The target is pyridoxamine 5'-phosphate oxidase from Raineyella.

Target sequence: MGTEHMEELTPDACWQLLAQHEYGRLAYVLDGEVNIVPINHAVVDGQIAFETGQGSKLLGIDEQVTVAYEVDDITAEQGTSVVVRGFVVSLEGDEAKAAEQDVHPWIGTAKIETMAIVPSTVTGRRYTFPRD

Starting minibinder: PTLEEAIRLFRGMTLEEIAEVTREVYRERRAGRVSGEDLRLFRKAHRLAVRGEREELERFFEEIERAQ

Structure prediction before any mutation:
């Protein structure tokens, strides 16, 4: 039998994967519909910072919209994936400036809102592929 | 709770509990009851707590208290 090895990542490994990548998939529910959009992110102060022109739409009426954010890294030898679940807040002032230094925005002059995902859970998995 | 109380509660909290404290801090920030400087200090404590850096978090508390 080919050996599939699946293990849960430690918290440190999850945060390392998140920090090593600048791109992921943000999922949220709006008006009863599931949405998934790509975003660029940075890990700042234990939160996932990103910029968007759709901040008001994403936040909705309040800041209690639960989101999920997924980052993965797939090679010939292994696949790793991390899912962050939490809620989104808008950043202002110095907090936004700090995040902007680490997030690589597509557009520098558009009205862009700087947001952060505050994690409620962070889970990750590693699969080791039998290649030989 | 005050900012100092919120930060100190992190010591025994799960990530989910930390998230709920953080939610309240952001609400207080929006209400004008937490300054930008206090939020910056909270976010540093949040980072250390979320990553399990307990020794560094205690040193951070000591630095804040000494600056008083």
């Amino acid at each position: 039998m080919g050996t599939e090895h699946m293990e849960e990542l430690t918290p440190d490994a999850c945060w390392q994967l998140l920090a090593q990548h600048e791109y992921g998939r943000l999922a949220y529910v709006l008006d009863g519909e599931v949405n998934i959009v790509p975003i660029n992110h940075a890990v700042v102060d234990g939160q996932i910072a990103f910029e968007t022109g759709q901040g008001s739409k994403l936040l909705g009426i309040d800041e209690q919209v639960t989101v999920a954010y997924e980052v993965d890294d797939i090679t010939a030898e292994q696949g790793t994936s991390v899912v962050v679940r939490g809620f989104v807040v808008s950043l202002e002032g110095d907090e936004a400036k700090a995040a902007e230094q680490d997030v690589h925005p597509w557009i520098g002059t558009a009205k862009i809102e700087t947001m952060a995902i505050v994690p409620s859970t962070v889970t990750g998995r590693r699969y080791t592929f039998p290649r030989d | 709770p005050t900012l100092e109380e919120a930060i100190r509660l992190f010591r025994g909290m799960t990530l989910e509990e930390i998230a709920e404290v953080t939610r309240e801090v952001y609400r207080e920030r929006r209400a004008g009851r937490v300054s930008g400087e206090d939020l910056r200090l909270f976010r540093k404590a949040h980072r250390l707590a979320v990553r399990g850096e307990r020794e560094e978090l205690e040193r951070f508390f000591e630095e804040i208290e000494r600056a008083q």

All structures and binding effects described here are computed, not measured.

What does G36R, in helix 3, do to the starting binder, our first parent?

Prediction: Binding is expected to stay about the same. The glycine grazes target E95, and the arginine only grazes target D94, forming no salt bridge despite their opposite charges. Elsewhere, binder R27 gains a salt bridge to target E63, while binder Y26 loses contacts with target Q47 and L91. The parent stays.

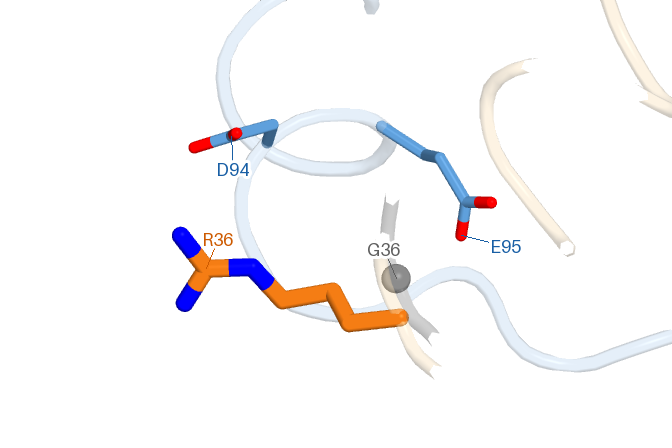
G36R near target D94 and E95, with the old side chain gray, the new one orange and target residues blue. In every panel, a dashed line is a polar contact in that particular model; the text counts only contacts that most of the models share.

How does R30P+V50M+R51L, in helices 2 and 3, fare?

Prediction: The design is predicted to bind far more weakly and cannot be placed reliably on the target. In the parent, V50 rests against target W15, R51 brushes it, and R30 has no steady contact. Methionine may crowd the tryptophan, or proline may disrupt helix 2.

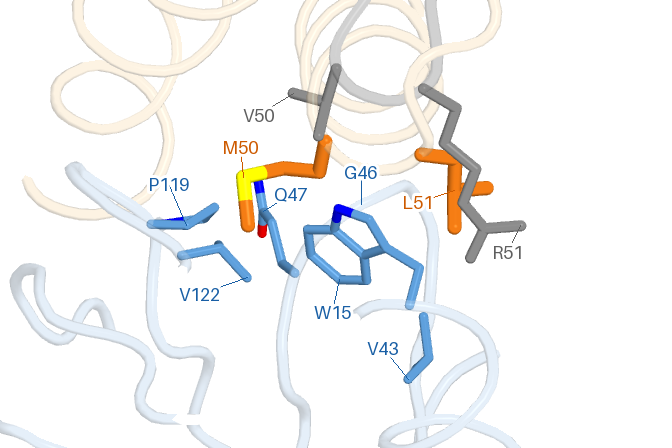
V50M+R51L overlaid on the parent's pose, near target W15, V43 and G46.

What follows from R23T+Y26R, both in helix 2?

Prediction: Predicted affinity is much lower, with no dependable pose. The parent's R23 lies against target F87, while its Y26 hydrogen-bonds to target Q47 and covers V89 and L91. A short threonine and a charged arginine probably suit this largely hydrophobic strand surface poorly.

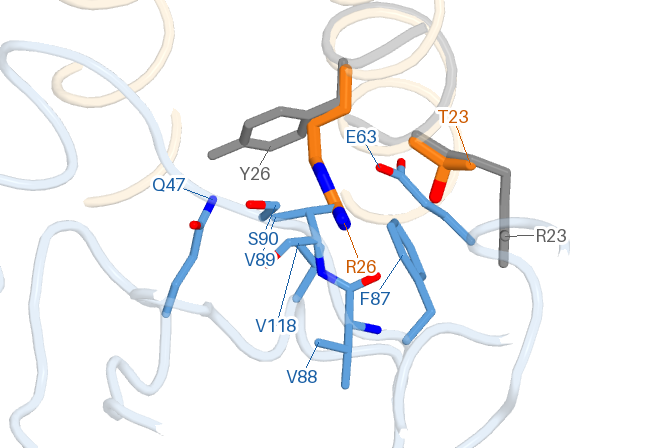
R23T+Y26R overlaid on the parent's pose, near target Q47, F87 and V89.

What about L15A+Y26V+H46E, across helices 2 and 3?

Prediction: The modelled interface deteriorates sharply, leaving the binder's placement uncertain. The parent's L15 nestles against target P119 through V122, and its H46 hydrogen-bonds to the backbone of target D45. Shrinking L15 and Y26 likely sacrifices packing, and glutamate would bring negative charge near that aspartate.

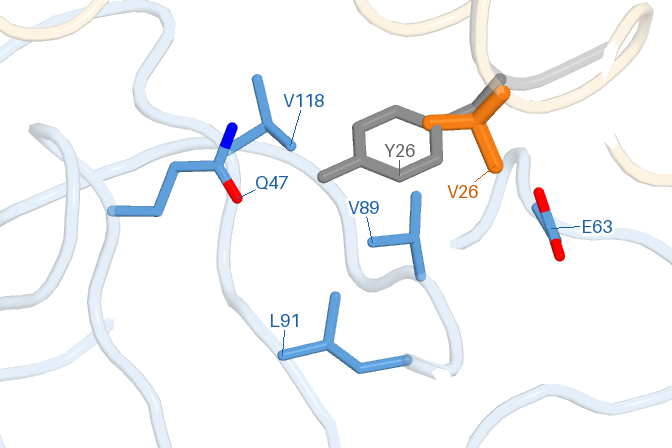
Y26V overlaid on the parent's pose, near target Q47, V89 and L91.

Does E4L+T22S, in helices 1 and 2, change binding?

Prediction: The pair is predicted to diminish binding, and no clear pose emerges. Binder E4 has no steady target contact, whereas T22 leans on target V118. Serine lacks threonine's methyl group, which may matter for that packing.

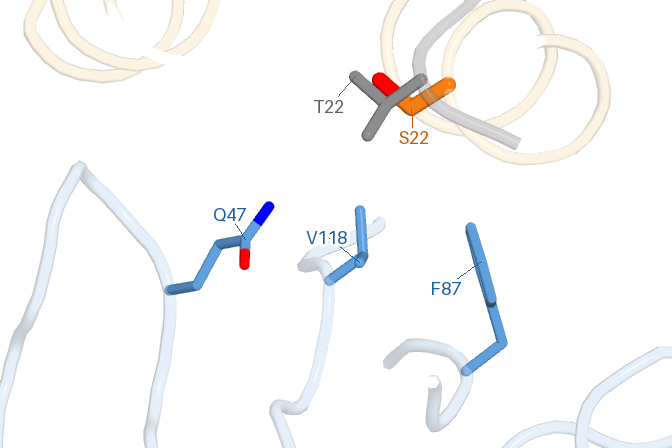
T22S beside target Q47, F87 and V118.

How does helix 3 respond to G36Y+R43M+R51K?

Prediction: This design is predicted to bind more weakly, in an uncertain orientation. The parent's G36 and R51 hardly reach the target, but its R43 forms a salt bridge with target D45 and a hydrogen bond with Q47. Methionine can replace neither, a plausible source of the loss.

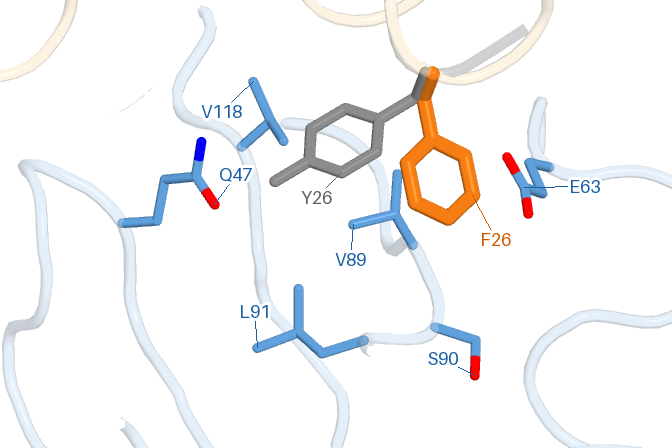
R43M beside target D45, Q47 and E95.

What happens with L3Y+Y26F+H46M, one edit in each helix?

Prediction: Predicted affinity is far lower, and the pose is unresolved. Binder L3 has no steady contact to lose. Phenylalanine keeps the ring of Y26 but lacks the hydroxyl for bonding to target Q47, and methionine lacks the polar ring of H46. Losing these hydrogen bonds may be the cost.

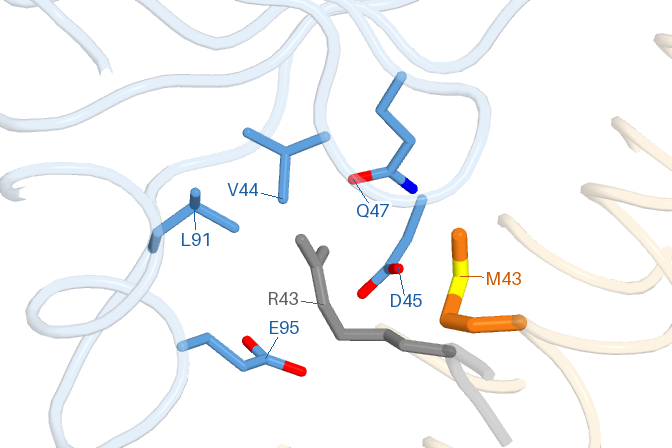
Y26F overlaid on the parent's pose, near target Q47, V89 and L91.

What is the effect of L39R+H46M, in helix 3?

Prediction: These edits are predicted to diminish binding greatly, leaving no trustworthy pose. Binder L39 sits against target E95, where arginine might seem welcome. Any attraction apparently fails to make up for replacing H46, which fits against target G46 and Q47, though either edit could be harmful.

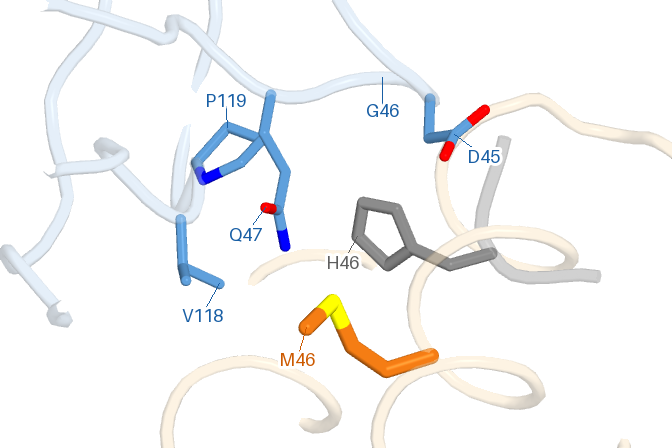
H46M beside target D45, G46 and Q47.

What does R51H, in helix 3, do alone?

Prediction: It is predicted to boost binding. The arginine only skims target D12, W15 and V43, whereas histidine settles against W15, perhaps because a compact ring fits the flat tryptophan better than a long, flexible chain. Binder R27 also gains a salt bridge to target E63. This design becomes the parent.

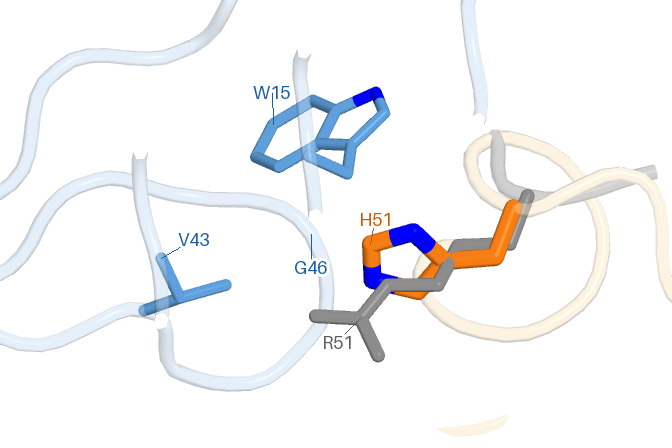
R51H beside target W15, V43 and G46.

How does R23A+Y26I+R27P, in helix 2, compare with this parent?

Prediction: It is predicted to bind much more weakly, with no credible placement. The edits remove the side chains through which binder R23 and R27 hold target E63, along with the ring over target V89 and L91. Proline may also bend the helix.

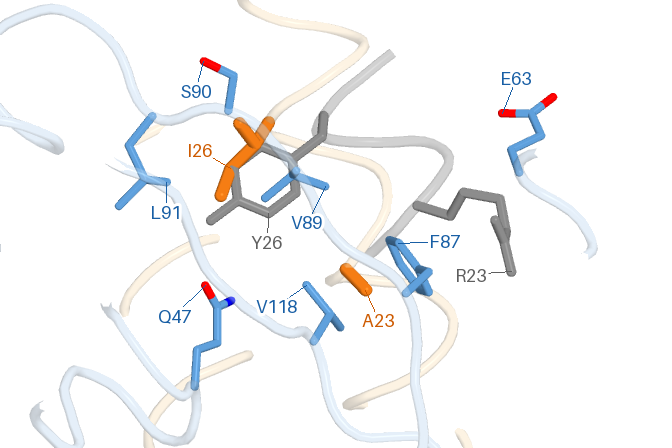
R23A+Y26I overlaid on the parent's pose, near target E63, F87, V89 and L91.

What comes of E4L+L39M, in helices 1 and 3?

Prediction: Predicted affinity is much higher, and both edits join the parent. Their own contacts do not explain this: binder L4 has no steady target contact, and M39 touches target E95 less than leucine does. The effect may be indirect, since binder Y26 gains packing against target Q47, and binder R29 against target E92. The presence of E4L here also makes T22S the likelier cause of the loss with E4L+T22S.

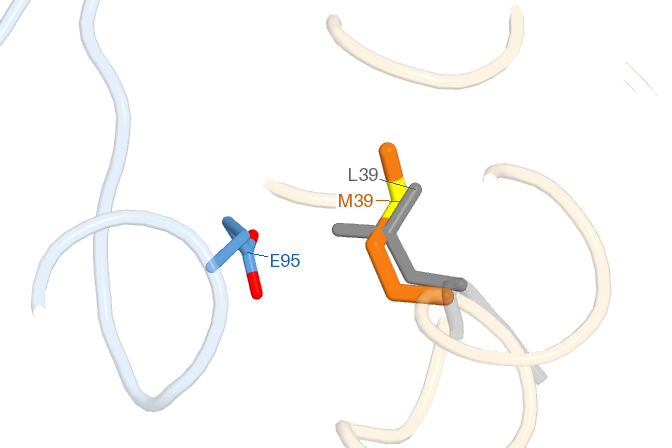
L39M beside target E95.

How does R11M+M13A+G36E, in a loop and helix 3, fare?

Prediction: The modelled interface improves, making this the new parent. Neither loop position holds the target before or after. Binder E36 now presses against target D94, although their like charges should repel. Elsewhere, binder R30 gains a salt bridge to target D62, and binder L15 gains packing against target V122. Replacing glycine may steady the helix, but no single edit can be credited.

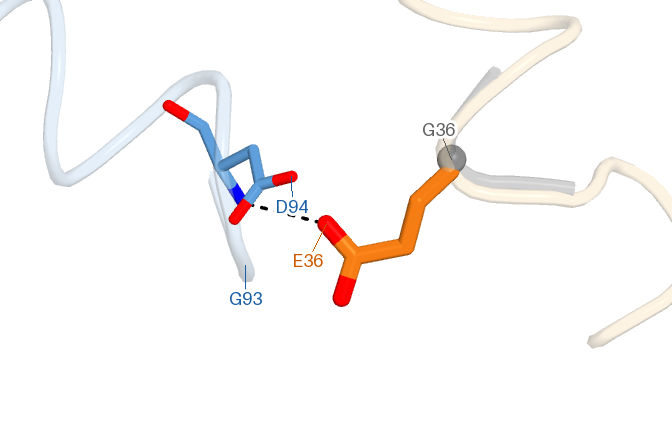
G36E beside target G93 and D94.

What does L15P+E16S, early in helix 2, do?

Prediction: The design is predicted to bind far more weakly, and its pose shifts. Where leucine spans target P119 through V122, proline reaches only T121. The backbone hydrogen bond between binder position 16 and target S120 disappears too. Serine has the same backbone atoms as glutamate, so altered local geometry is the likely cause.

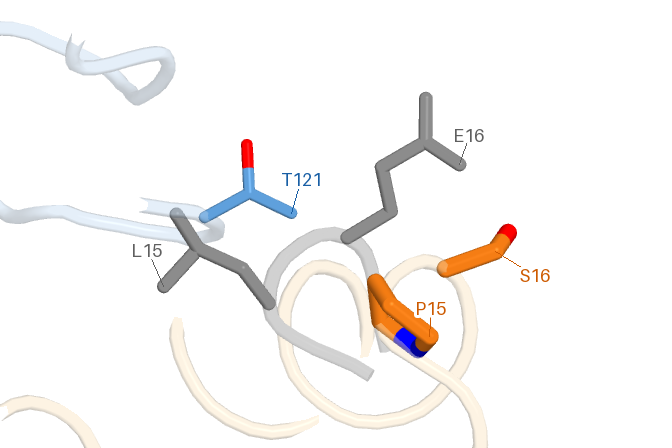
L15P+E16S near target T121, with the parent overlaid on the new pose.

And R27V+R47Y, in helices 2 and 3?

Prediction: Predicted affinity is much lower. Binder position 27 gives up only a glancing contact with target Q64. Tyrosine at 47 still lies against target D45 but cannot keep arginine's salt bridge, suggesting that charge matters there. Binder R30 also loses its bridge to target D62, though binder R40 gains one to target D94.

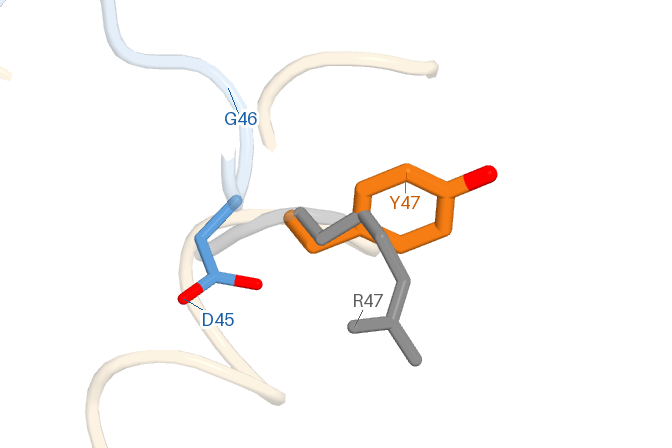
R47Y beside target D45 and G46.

Where does T22Y+H46S, in helices 2 and 3, lead?

Prediction: The modelled interface deteriorates greatly. Tyrosine extends the threonine's contact with target V118 to Q47 and V89, while binder Y26 stops packing against Q47. Serine, probably too short, loses the histidine's hold on target D45, G46 and Q47. The added packing apparently cannot compensate.

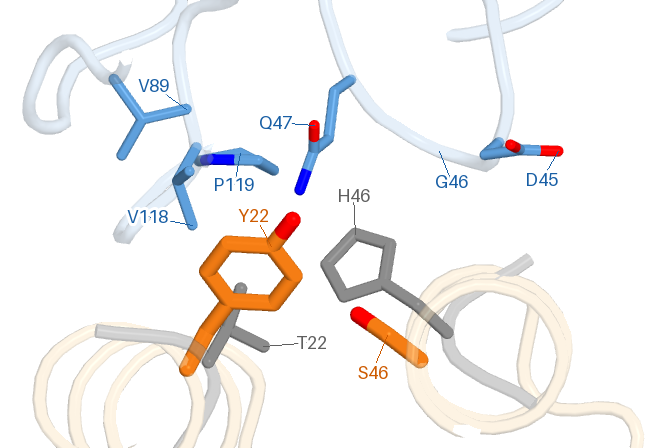
T22Y+H46S beside target D45, G46, Q47, V89 and V118.

What results from E36R+H46Y, in helix 3?

Prediction: The pair is predicted to diminish binding severely, even though R36 turns a like-charge contact with target D94 into a salt bridge. Tyrosine at 46 lies against target G46, Q47 and V118 but loses histidine's hydrogen bond to the D45 backbone. Binder Y26 also loses its hold on target Q47, perhaps disturbed by the larger ring.

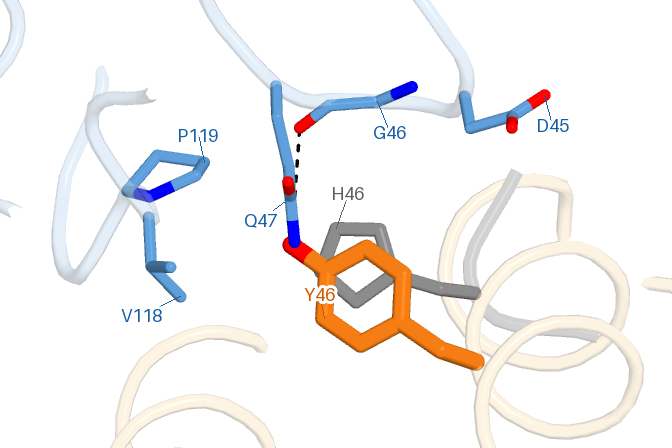
H46Y beside target D45, G46, Q47 and V118.

The best design overall carries E4L+R11M+M13A+G36E+L39M+R51H. It has a confidently modelled interface and is predicted to bind far more tightly than the start.

Final sequence: PTLLEAIRLFMGATLEEIAEVTREVYRERRAGRVSEEDMRLFRKAHRLAVHGEREELERFFEEIERAQ

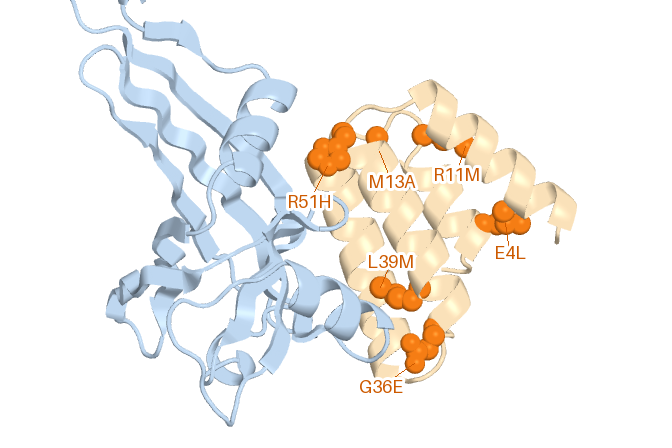
The final complex, with the target pale blue, the binder pale orange and side chains that differ from the start as orange spheres.

Against this target, the predictions favor a helix 2 that packs along the strands: leucine at 15 against target P119 through V122, a backbone at 16 placed to bond with target S120, threonine at 22 on target V118, and arginine at 23 on target F87. Tyrosine at 26 both covers target V89 and L91 and hydrogen-bonds to Q47, while arginines at 29 and 30 pair with acidic target residues.

On helix 3, they favor arginines at 43 and 47 around target D45, histidine at 46 bonding to that residue's backbone, and valine at 50 with histidine at 51 against target W15. Binder L4 and M39 are favored as a pair, and M11, A13 and E36 as a group.

The predictions argue against prolines in helix 2, replacing binder Y26 or H46, and removing positive charge beside target D45, although each of these warnings rests on designs with several edits.